The starting design is an antibody Fv modeled against acetyl-CoA synthetase, with its VH loops lying mainly along target strands and its VL loops reaching the neighboring target loops. All structures and outcomes here are computed rather than measured, so read every change in binding as a prediction.

Target sequence: MRPGTVISLVLKPRTDDKRWTAARSSAPVFVLMSGWRVDADGTAHASLRCAGTRGGSAKVTASAKAPDVAGAARVAFTLDIKVVPYPQEG

Starting design: VH: QVQLVQSGAEVKKPGASVKVSCKASGYTFTDYAMHWVRQAPGQGLEWMGWIVPDDGDTNYTQMFQGRVTMTRDTSISTAYMEVSRLRSDDTAVYYCARDEEEFLLNFQFDVWGKGTTVTVSS VL: QSALTQPPSASGSPGQSVTISCTGTSSDGGRLIDVSWYQQHPGKAPKLMIYEDSKRPSGVPDRFSGSKSGNTASLTVSGLQAEDEADYYCSSLDEETPLVFGGGTKLTVL

Co-folded model of the target and the binder:
Amino acid sequence: MRPGTVISLVLKPRTDDKRWTAARSSAPVFVLMSGWRVDADGTAHASLRCAGTRGGSAKVTASAKAPDVAGAARVAFTLDIKVVPYPQEG
Amino acid sequence: QVQLVQSGAEVKKPGASVKVSCKASGYTFTDYAMHWVRQAPGQGLEWMGWIVPDDGDTNYTQMFQGRVTMTRDTSISTAYMEVSRLRSDDTAVYYCARDEEEFLLNFQFDVWGKGTTVTVSS
Amino acid sequence: QSALTQPPSASGSPGQSVTISCTGTSSDGGRLIDVSWYQQHPGKAPKLMIYEDSKRPSGVPDRFSGSKSGNTASLTVSGLQAEDEADYYCSSLDEETPLVFGGGTKLTVL
Repeated sequence: MRPGTVISLVLKPRTDDKRWTAARSSAPVFVLMSGWRVDADGTAHASLRCAGTRGGSAKVTASAKAPDVAGAARVAFTLDIKVVPYPQEG
Repeated sequence: QVQLVQSGAEVKKPGASVKVSCKASGYTFTDYAMHWVRQAPGQGLEWMGWIVPDDGDTNYTQMFQGRVTMTRDTSISTAYMEVSRLRSDDTAVYYCARDEEEFLLNFQFDVWGKGTTVTVSS
Repeated sequence: QSALTQPPSASGSPGQSVTISCTGTSSDGGRLIDVSWYQQHPGKAPKLMIYEDSKRPSGVPDRFSGSKSGNTASLTVSGLQAEDEADYYCSSLDEETPLVFGGGTKLTVL
């Protein structure tokens, strides 16, 4: 992922009885998330953007749980993202 | 009305542990991350970490890695923060604070508890 | 030492304007990202006054304004009132830790 790039995260509907519930980034300066939503068909969406200019890494996770079952959501998606340093002057 | 109610003041000796509670009301507890921030006497604010109540995932600042545990009980809308191996410089007011962003994290805290004073002395 | 530098104190007379600065240090080139400002009266929890650099939560008077230019964010308190006497802290997202606070500024109303 390059600084200033905006990419879409799209998570397909789960094949089990669970539904996507929430997401987060471990390092929001390198991967800042916005616009999380889950469509009626179970597809989850978010925008990912890098605000930092130095190289680094972030872990993006998303959680899921069965909608009709009492209990905690569980992390069910993990993506490690490496951010390439912004090219300097010239 | 959105509210965070924290447990009462604690006095501990060095080497002990303390567990502070933060009960949420007036909103859906599992939809917002909870942060913990401390403030030593006469000092500024120091971010400690977050917990996502929905799945229990956590992230701690490096200084507290290995000494802090953040947990929650979603059945009573309560978050917990525990610090082990207490030292005298852990004396501070400990705040819980709600992340402003539903379902994500933006590290901007719109609701705070009143704080829990923890005193560590011999 | 804080990664965000604030003056330790500021002062103004009732009705005047005061600007409190918050300057990033070298850890990420000094960049400030998603700056928040918090007001803290003695013995009380902090209160969010500004978020996302310049936005005000509901219930915060418009005499509190935030701005950011380069590596410096500013909180301006206009029409200064006695109740504005408090400590003020900025915060920013950080490349090394997720979040850092400034050291705080004690605002005195003369």

Numbering is sequential along each chain. Binder residues carry VH or VL, and all others are the target's. In CDR-H2, VH D55 and VH D57 form salt bridges with R24. In CDR-H3, VH F103 pairs backbones with A23, while VH L104 nestles against A23, M33, S34 and W36. The VL loops cover V29, F30 and the stretch from A51 to R54. Each mutant is built on the best design so far, the parent.

## Mutant 1

The substitutions are VH F103→N, VH N106→G, VH Q108→S and VL I33→V. The phenylalanine leans on W36 and the isoleucine on V29 and A51; the other two hold no lasting contact.

Here is the call for this set: predicted binding is up, and it becomes the parent. VH N103 keeps the backbone pairing and rests on A22. VH E101 now reaches S34 and G35, and VL D34 meets L32, although VH W50 and VH D54 let go. CDR-H3 may be settling differently, but no single substitution can take the credit.

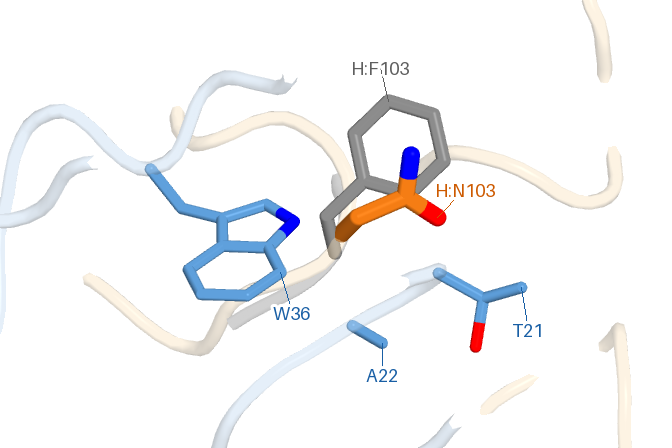
VH F103→N, with the old side chain gray, the new one orange, and target T21, A22 and W36 blue. Throughout, dashed lines are the polar contacts of just the one model drawn; some don't hold up in repeat predictions, and the text doesn't count them.

## Mutant 2

VH E101→N, VH N103→G and VH L104→G alter the residues gripping A22, A23 and M33 through W36. VL D28→A changes one that grazes T53 and R54.

The likely effect is that binding gets much weaker. The Fv has no reliable placement, plausibly because the glycines remove packing surface and loosen CDR-H3.

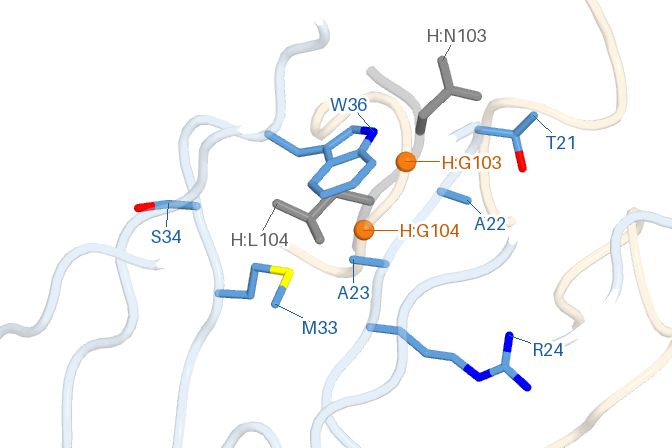
VH N103→G and VH L104→G beside target A22, A23, M33 and W36.

## Mutant 3

VH D57→S replaces a salt-bridge partner of R24, and VL D34→E lengthens the acid on L32. VL S27→L and VL G29→R change residues skimming R54.

The short version: likely worse binding. The serine hydrogen bonds to R24 without offering a countercharge, which may explain the loss. VL E34 stays on L32, and the other two gain no firm contact.

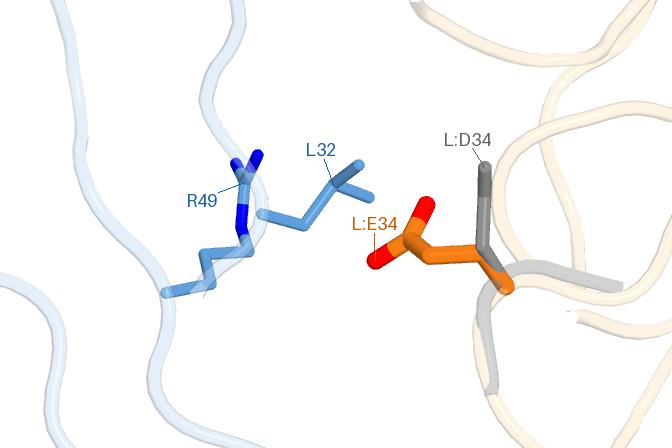
VL D34→E near target L32 and R49.

## Mutant 4

VH D57→N changes the same R24 partner, and VH L104→K the leucine against M33 and W36. With them come VL S26→T, at a site without lasting contact, and VL D94→L, at the edge of V29.

Note on this set: predicted binding goes down sharply. No dependable complex emerges. Putting a charge against a largely nonpolar patch while removing a salt bridge is a reasonable suspect.

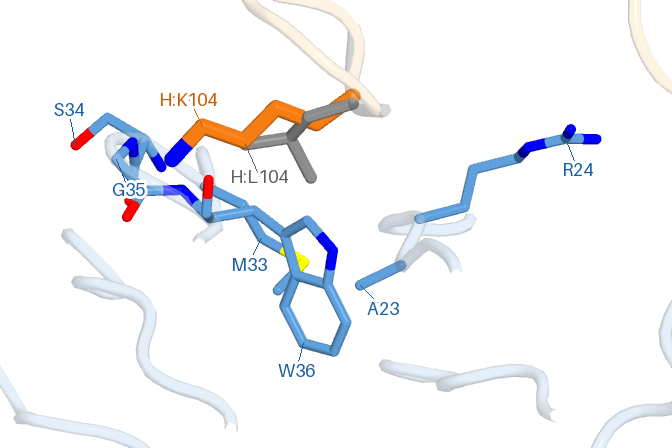
VH L104→K, overlaid on the parent's pose, with target A23, M33 and W36.

## Mutant 5

VH E101→S shortens the residue that lies on S34 and hydrogen bonds to the G35 backbone. VH N103→F restores the original ring at the position beside A22.

Here is the call for the pair: predicted binding is far down, with no clear docking position. Serine is probably too short to reach G35, though the ring may share the blame.

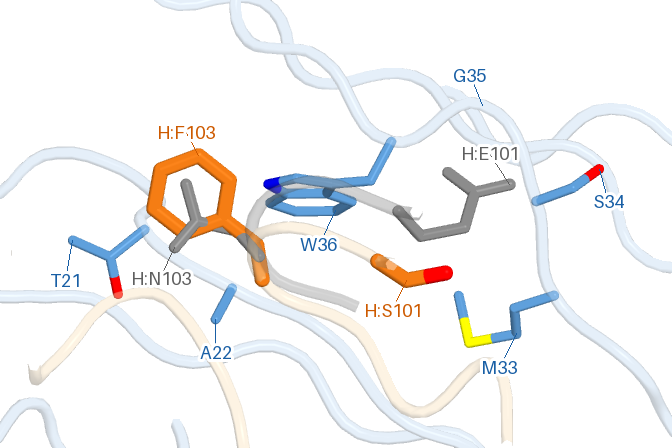
VH N103→F and VH E101→S with target A22, S34, G35 and W36.

## Mutant 6

VH D55→G and VH D57→Q neutralize both acids paired with R24. VH F107→Y and VL D34→N change residues resting on P28 and L32, respectively.

The likely effect is that binding gets much weaker. The modeled complex is too uncertain to read, but leaving R24 without either countercharge is the natural explanation.

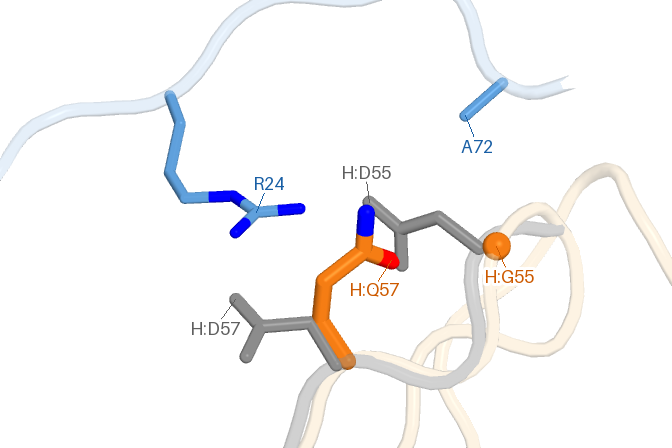
VH D57→Q and VH D55→G, overlaid on the parent's pose, near target R24 and A72.

## Mutant 7

VH F107→Y returns at the P28 contact, now with VL R31→D, which reverses the charge of a residue lying against T53.

The short version: likely better binding, and this is the new parent. The tyrosine stays on P28, VL D31 only brushes T53, and VH W50 regains R24. Aromatic rings suit proline, and an acid may be more welcome than arginine near R54, but the two effects cannot be separated.

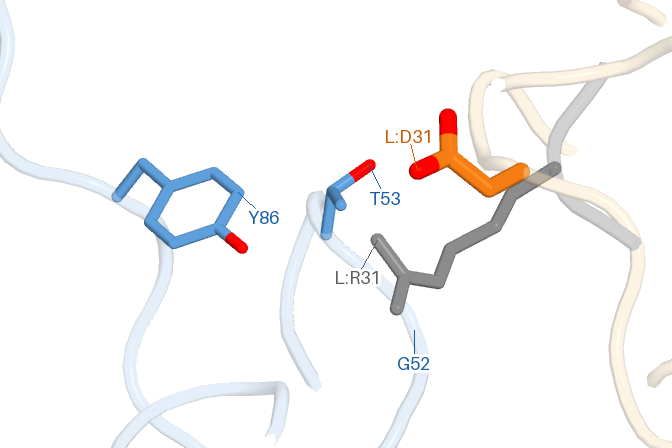
VL R31→D beside target G52, T53 and Y86.

## Mutant 8

VH L104→T puts a smaller, polar residue where leucine meets A23, M33, S34 and W36. VL D34→N removes the charge next to L32.

Note on this pair: predicted binding goes up, so both carry forward. The threonine keeps M33 and W36 and adds a hydrogen bond to the A23 backbone. VL N34 remains on L32, and VL P98 gains P28 as VH W50 leaves R24. Threonine may fit because it offers a hydroxyl to the exposed backbone and a methyl to the nonpolar side chains.

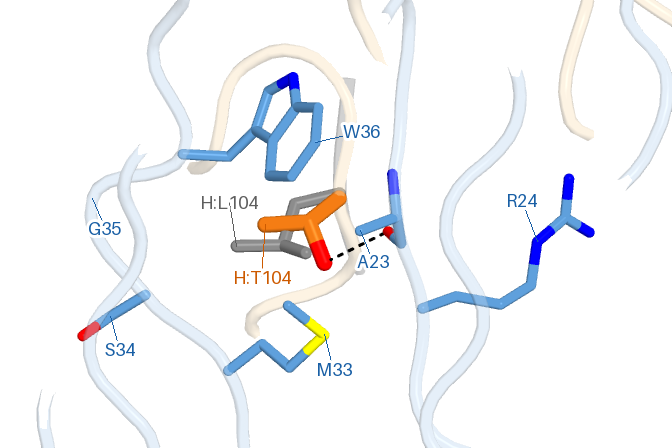
VH L104→T among target A23, M33, S34 and W36.

## Mutant 9

VH T104→F swaps that threonine for a ring. VL V33→I and VL N34→D restore the starting residues against V29, A51 and L32.

Here is the call for the trio: predicted binding is far down, and the Fv finds no convincing seat. Both VL residues appear in earlier designs that dock, so suspicion falls on the phenylalanine, which is bulky and lacks the hydroxyl.

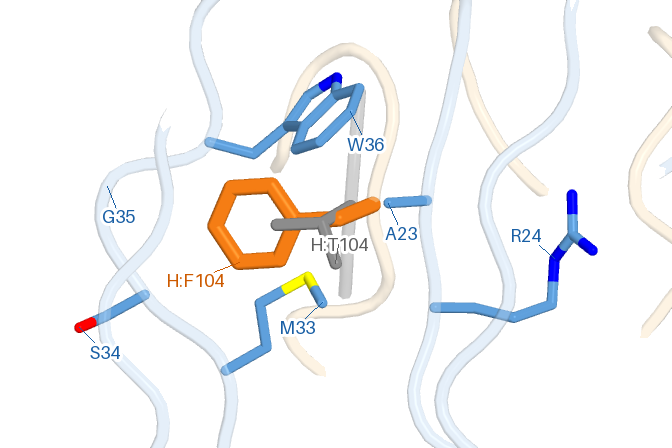
VH T104→F with target A23, M33 and W36.

## Mutant 10

VH G106→E and VL G30→F add side chains to glycines, the first barely reaching L32 and the second T53 and R54. VL P98→T replaces a contact with P28.

The likely effect is that binding gets much weaker. VL F30 picks up V29 and G52, but VH E106 gains nothing and VL T98 leaves P28. VH E101 also loses S34 and VH T104 loses M33, suggesting that CDR-H3 is nudged out of place.

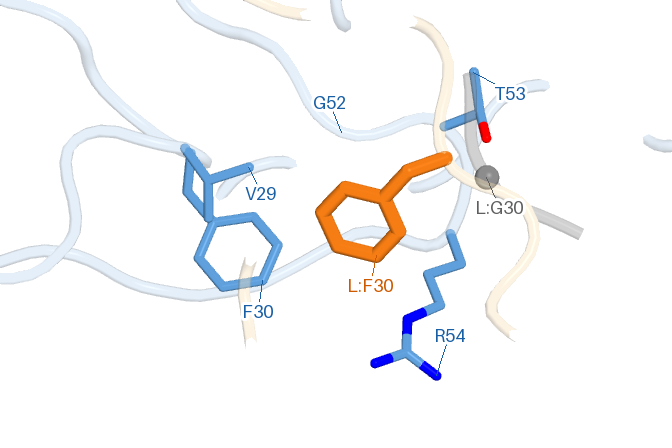
VL G30→F near target V29, G52, T53 and R54.

## Mutant 11

VH Y107→R replaces the ring on P28, and VL L93→M changes a leucine touching P28, V29 and L32.

The short version: likely much worse binding. No trustworthy arrangement is found. This nonpolar patch probably prefers a ring and a branched side chain to flexible replacements, one of them charged.

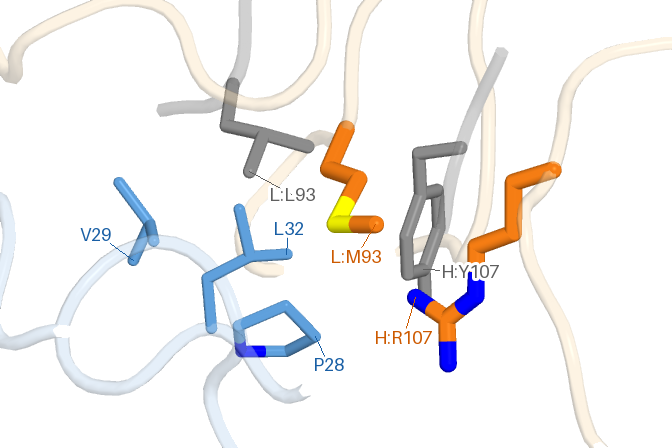
VL L93→M and VH Y107→R around target P28, V29 and L32.

## Mutant 12

VH T104→W changes the residue that bonds to A23 and sits against M33 and W36. VL D94→I changes a marginal neighbor of V29.

Note on these two: predicted binding drops steeply. Tryptophan touches M33, S34 and W36 but forfeits the A23 hydrogen bond, while VL I94 remains marginal. VH E101 loses S34 and G35, and VL V33 loses A51, as though the large ring props the interface open.

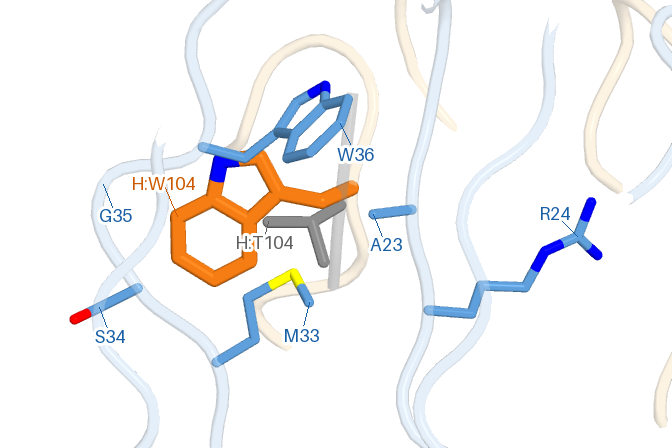
VH T104→W against target M33, S34 and W36.

## Mutant 13

VH G106→R enlarges the glycine near L32. VL D28→E lengthens a residue that lies against R54 and hydrogen bonds to it through the backbone.

Here is the call for this pair: predicted binding is down. The arginine reaches L32, S34 and the M33 backbone, and VH E101 gains a bond to the W36 backbone. However, VL E28 scarcely holds R54, VH T104 loses W36, and VL P98 loses P28. The new contacts apparently do not repay the lost ones.

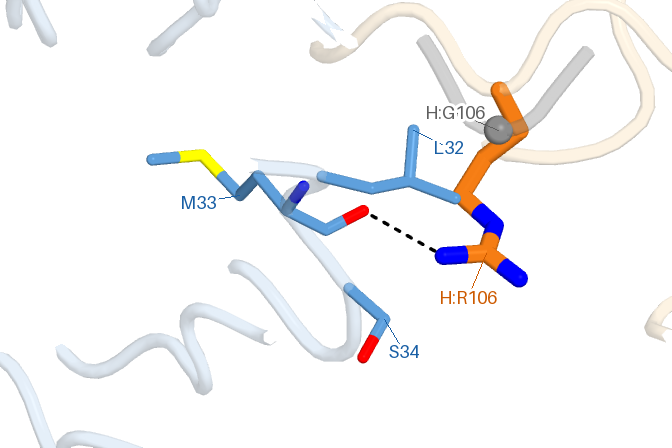
VH G106→R alongside target L32, M33 and S34.

## Mutant 14

VH V52→Y changes a slight contact with R24, and VH N103→D charges the residue against A22, A23 and W36. VL V33→L alters the contact with V29 and A51, and VL E52→R reverses a charge at the fringe of S34 and R49.

The likely effect is that binding gets much weaker. The tyrosine reaches A22 and R24, VH D103 keeps its backbone pairing, and VL L33 keeps its partners, but VL R52 holds nothing. VH E101 loses S34 and G35 and VH T104 loses M33, so a disturbed CDR-H3 may again be the cost.

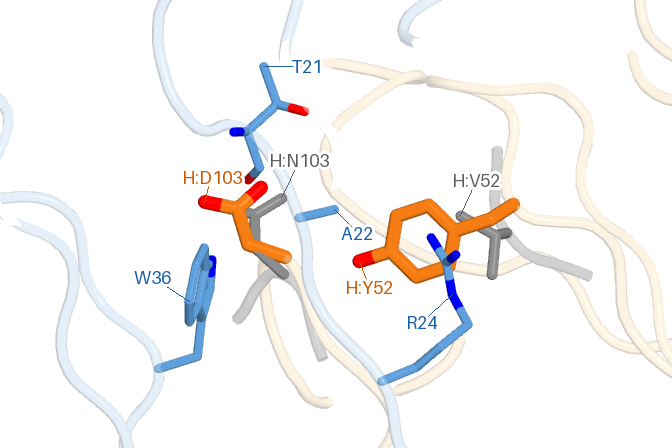
VH N103→D and VH V52→Y with target T21, A22, R24 and W36.

## Mutant 15

VH V52→F and VH L105→F introduce rings where valine grazes R24 and leucine lies against it. VL D94→E lengthens the acid at the edge of V29.

The short version: likely better binding, making this the parent. VH F52 now rests on A22, VH F105 keeps R24, and VL E94 stays peripheral. The rings plausibly cover this strand more fully, and aromatic faces suit arginine, though neither is tested alone.

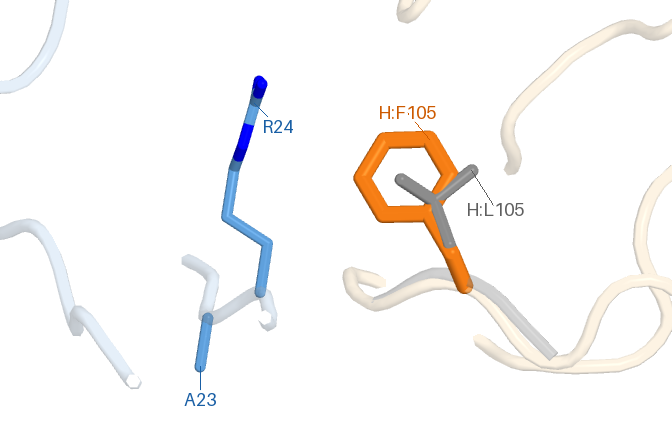
VH L105→F beside target A23 and R24.

## Mutant 16

VH D57→E extends the acid paired with R24, and VH N103→F replaces the asparagine on A22 and A23. VL G29→V changes a glycine just within reach of R54.

Note on this set: predicted binding goes down. The salt bridge and A23 pairing survive, VH F103 adds W36, and VL V29 gains target V29 plus backbone bonds to T53 and R54. The contacts do not explain the decline.

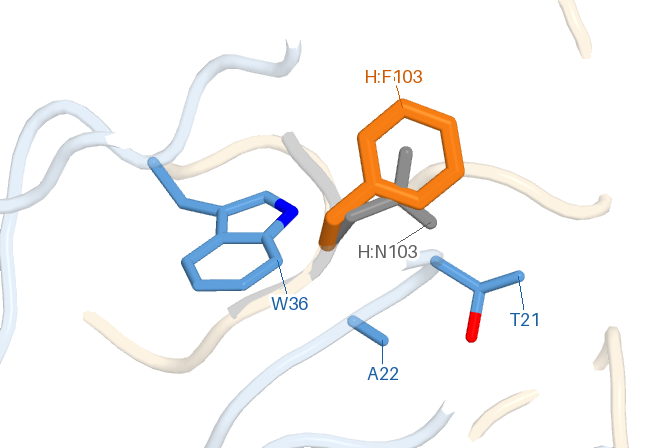
VH N103→F near target T21, A22 and W36.

## Mutant 17

VH Y107→L exchanges the ring on P28 for an aliphatic side chain, and VL G29→S changes the glycine grazing R54.

Here is the call for the pair: predicted binding is far down. Leucine still touches P28, the serine has no lasting contact, and VH F52 gains R24. Such small shifts hardly explain the drop, though proline may need a flat ring to rest against.

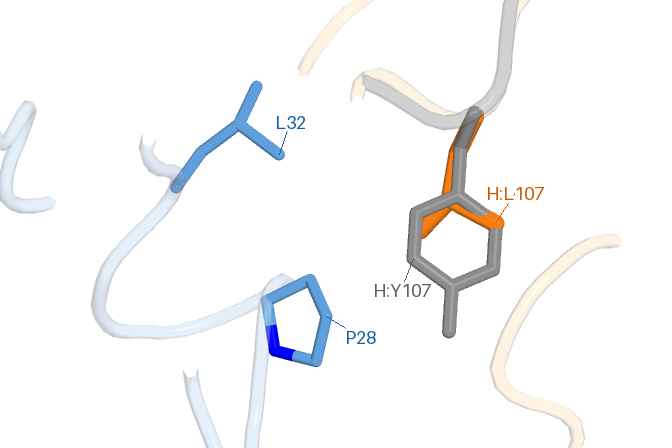
VH Y107→L with target P28 and L32.

## What the target wants

The best design is mutant 15, which also carries the substitutions of mutants 1, 7 and 8. Its interface is confidently modeled, and its predicted binding is far better than the starting design's.

Final design: VH: QVQLVQSGAEVKKPGASVKVSCKASGYTFTDYAMHWVRQAPGQGLEWMGWIFPDDGDTNYTQMFQGRVTMTRDTSISTAYMEVSRLRSDDTAVYYCARDEEENTFGYSFDVWGKGTTVTVSS VL: QSALTQPPSASGSPGQSVTISCTGTSSDGGDLVNVSWYQQHPGKAPKLMIYEDSKRPSGVPDRFSGSKSGNTASLTVSGLQAEDEADYYCSSLEEETPLVFGGGTKLTVL

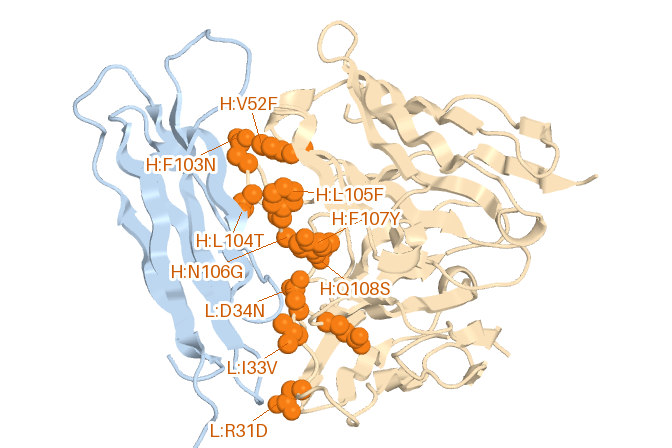
The whole final complex, with the target pale blue, the binder pale orange, and side chains that differ from the start as orange spheres.

Because substitutions always come in groups, preferences at single positions are inferences. The predictions favor a closely seated CDR-H3: glutamate at VH 101 reaching S34 and G35, asparagine at VH 103 pairing backbones with A23, compact threonine at VH 104 between A23, M33 and W36, and glycine at VH 106.

Around A22 and R24, they favor aspartate at VH 57 with aromatic rings at VH 52 and VH 105. The patch formed by P28, V29 and L32 suits a ring at VH 107, supported by nonpolar VL L93 and VL V33 and neutral VL N34. VL D28, VL D31 and VL E95 complete the rim at R54, T53 and F30.

The predictions argue against glycine, lysine or large rings at VH 104, long charged residues at VH 106, removing the ring at VH 107, and stripping the acids from R24. They also caution against extra contacts that come at the expense of the CDR-H3 hold on M33 through W36.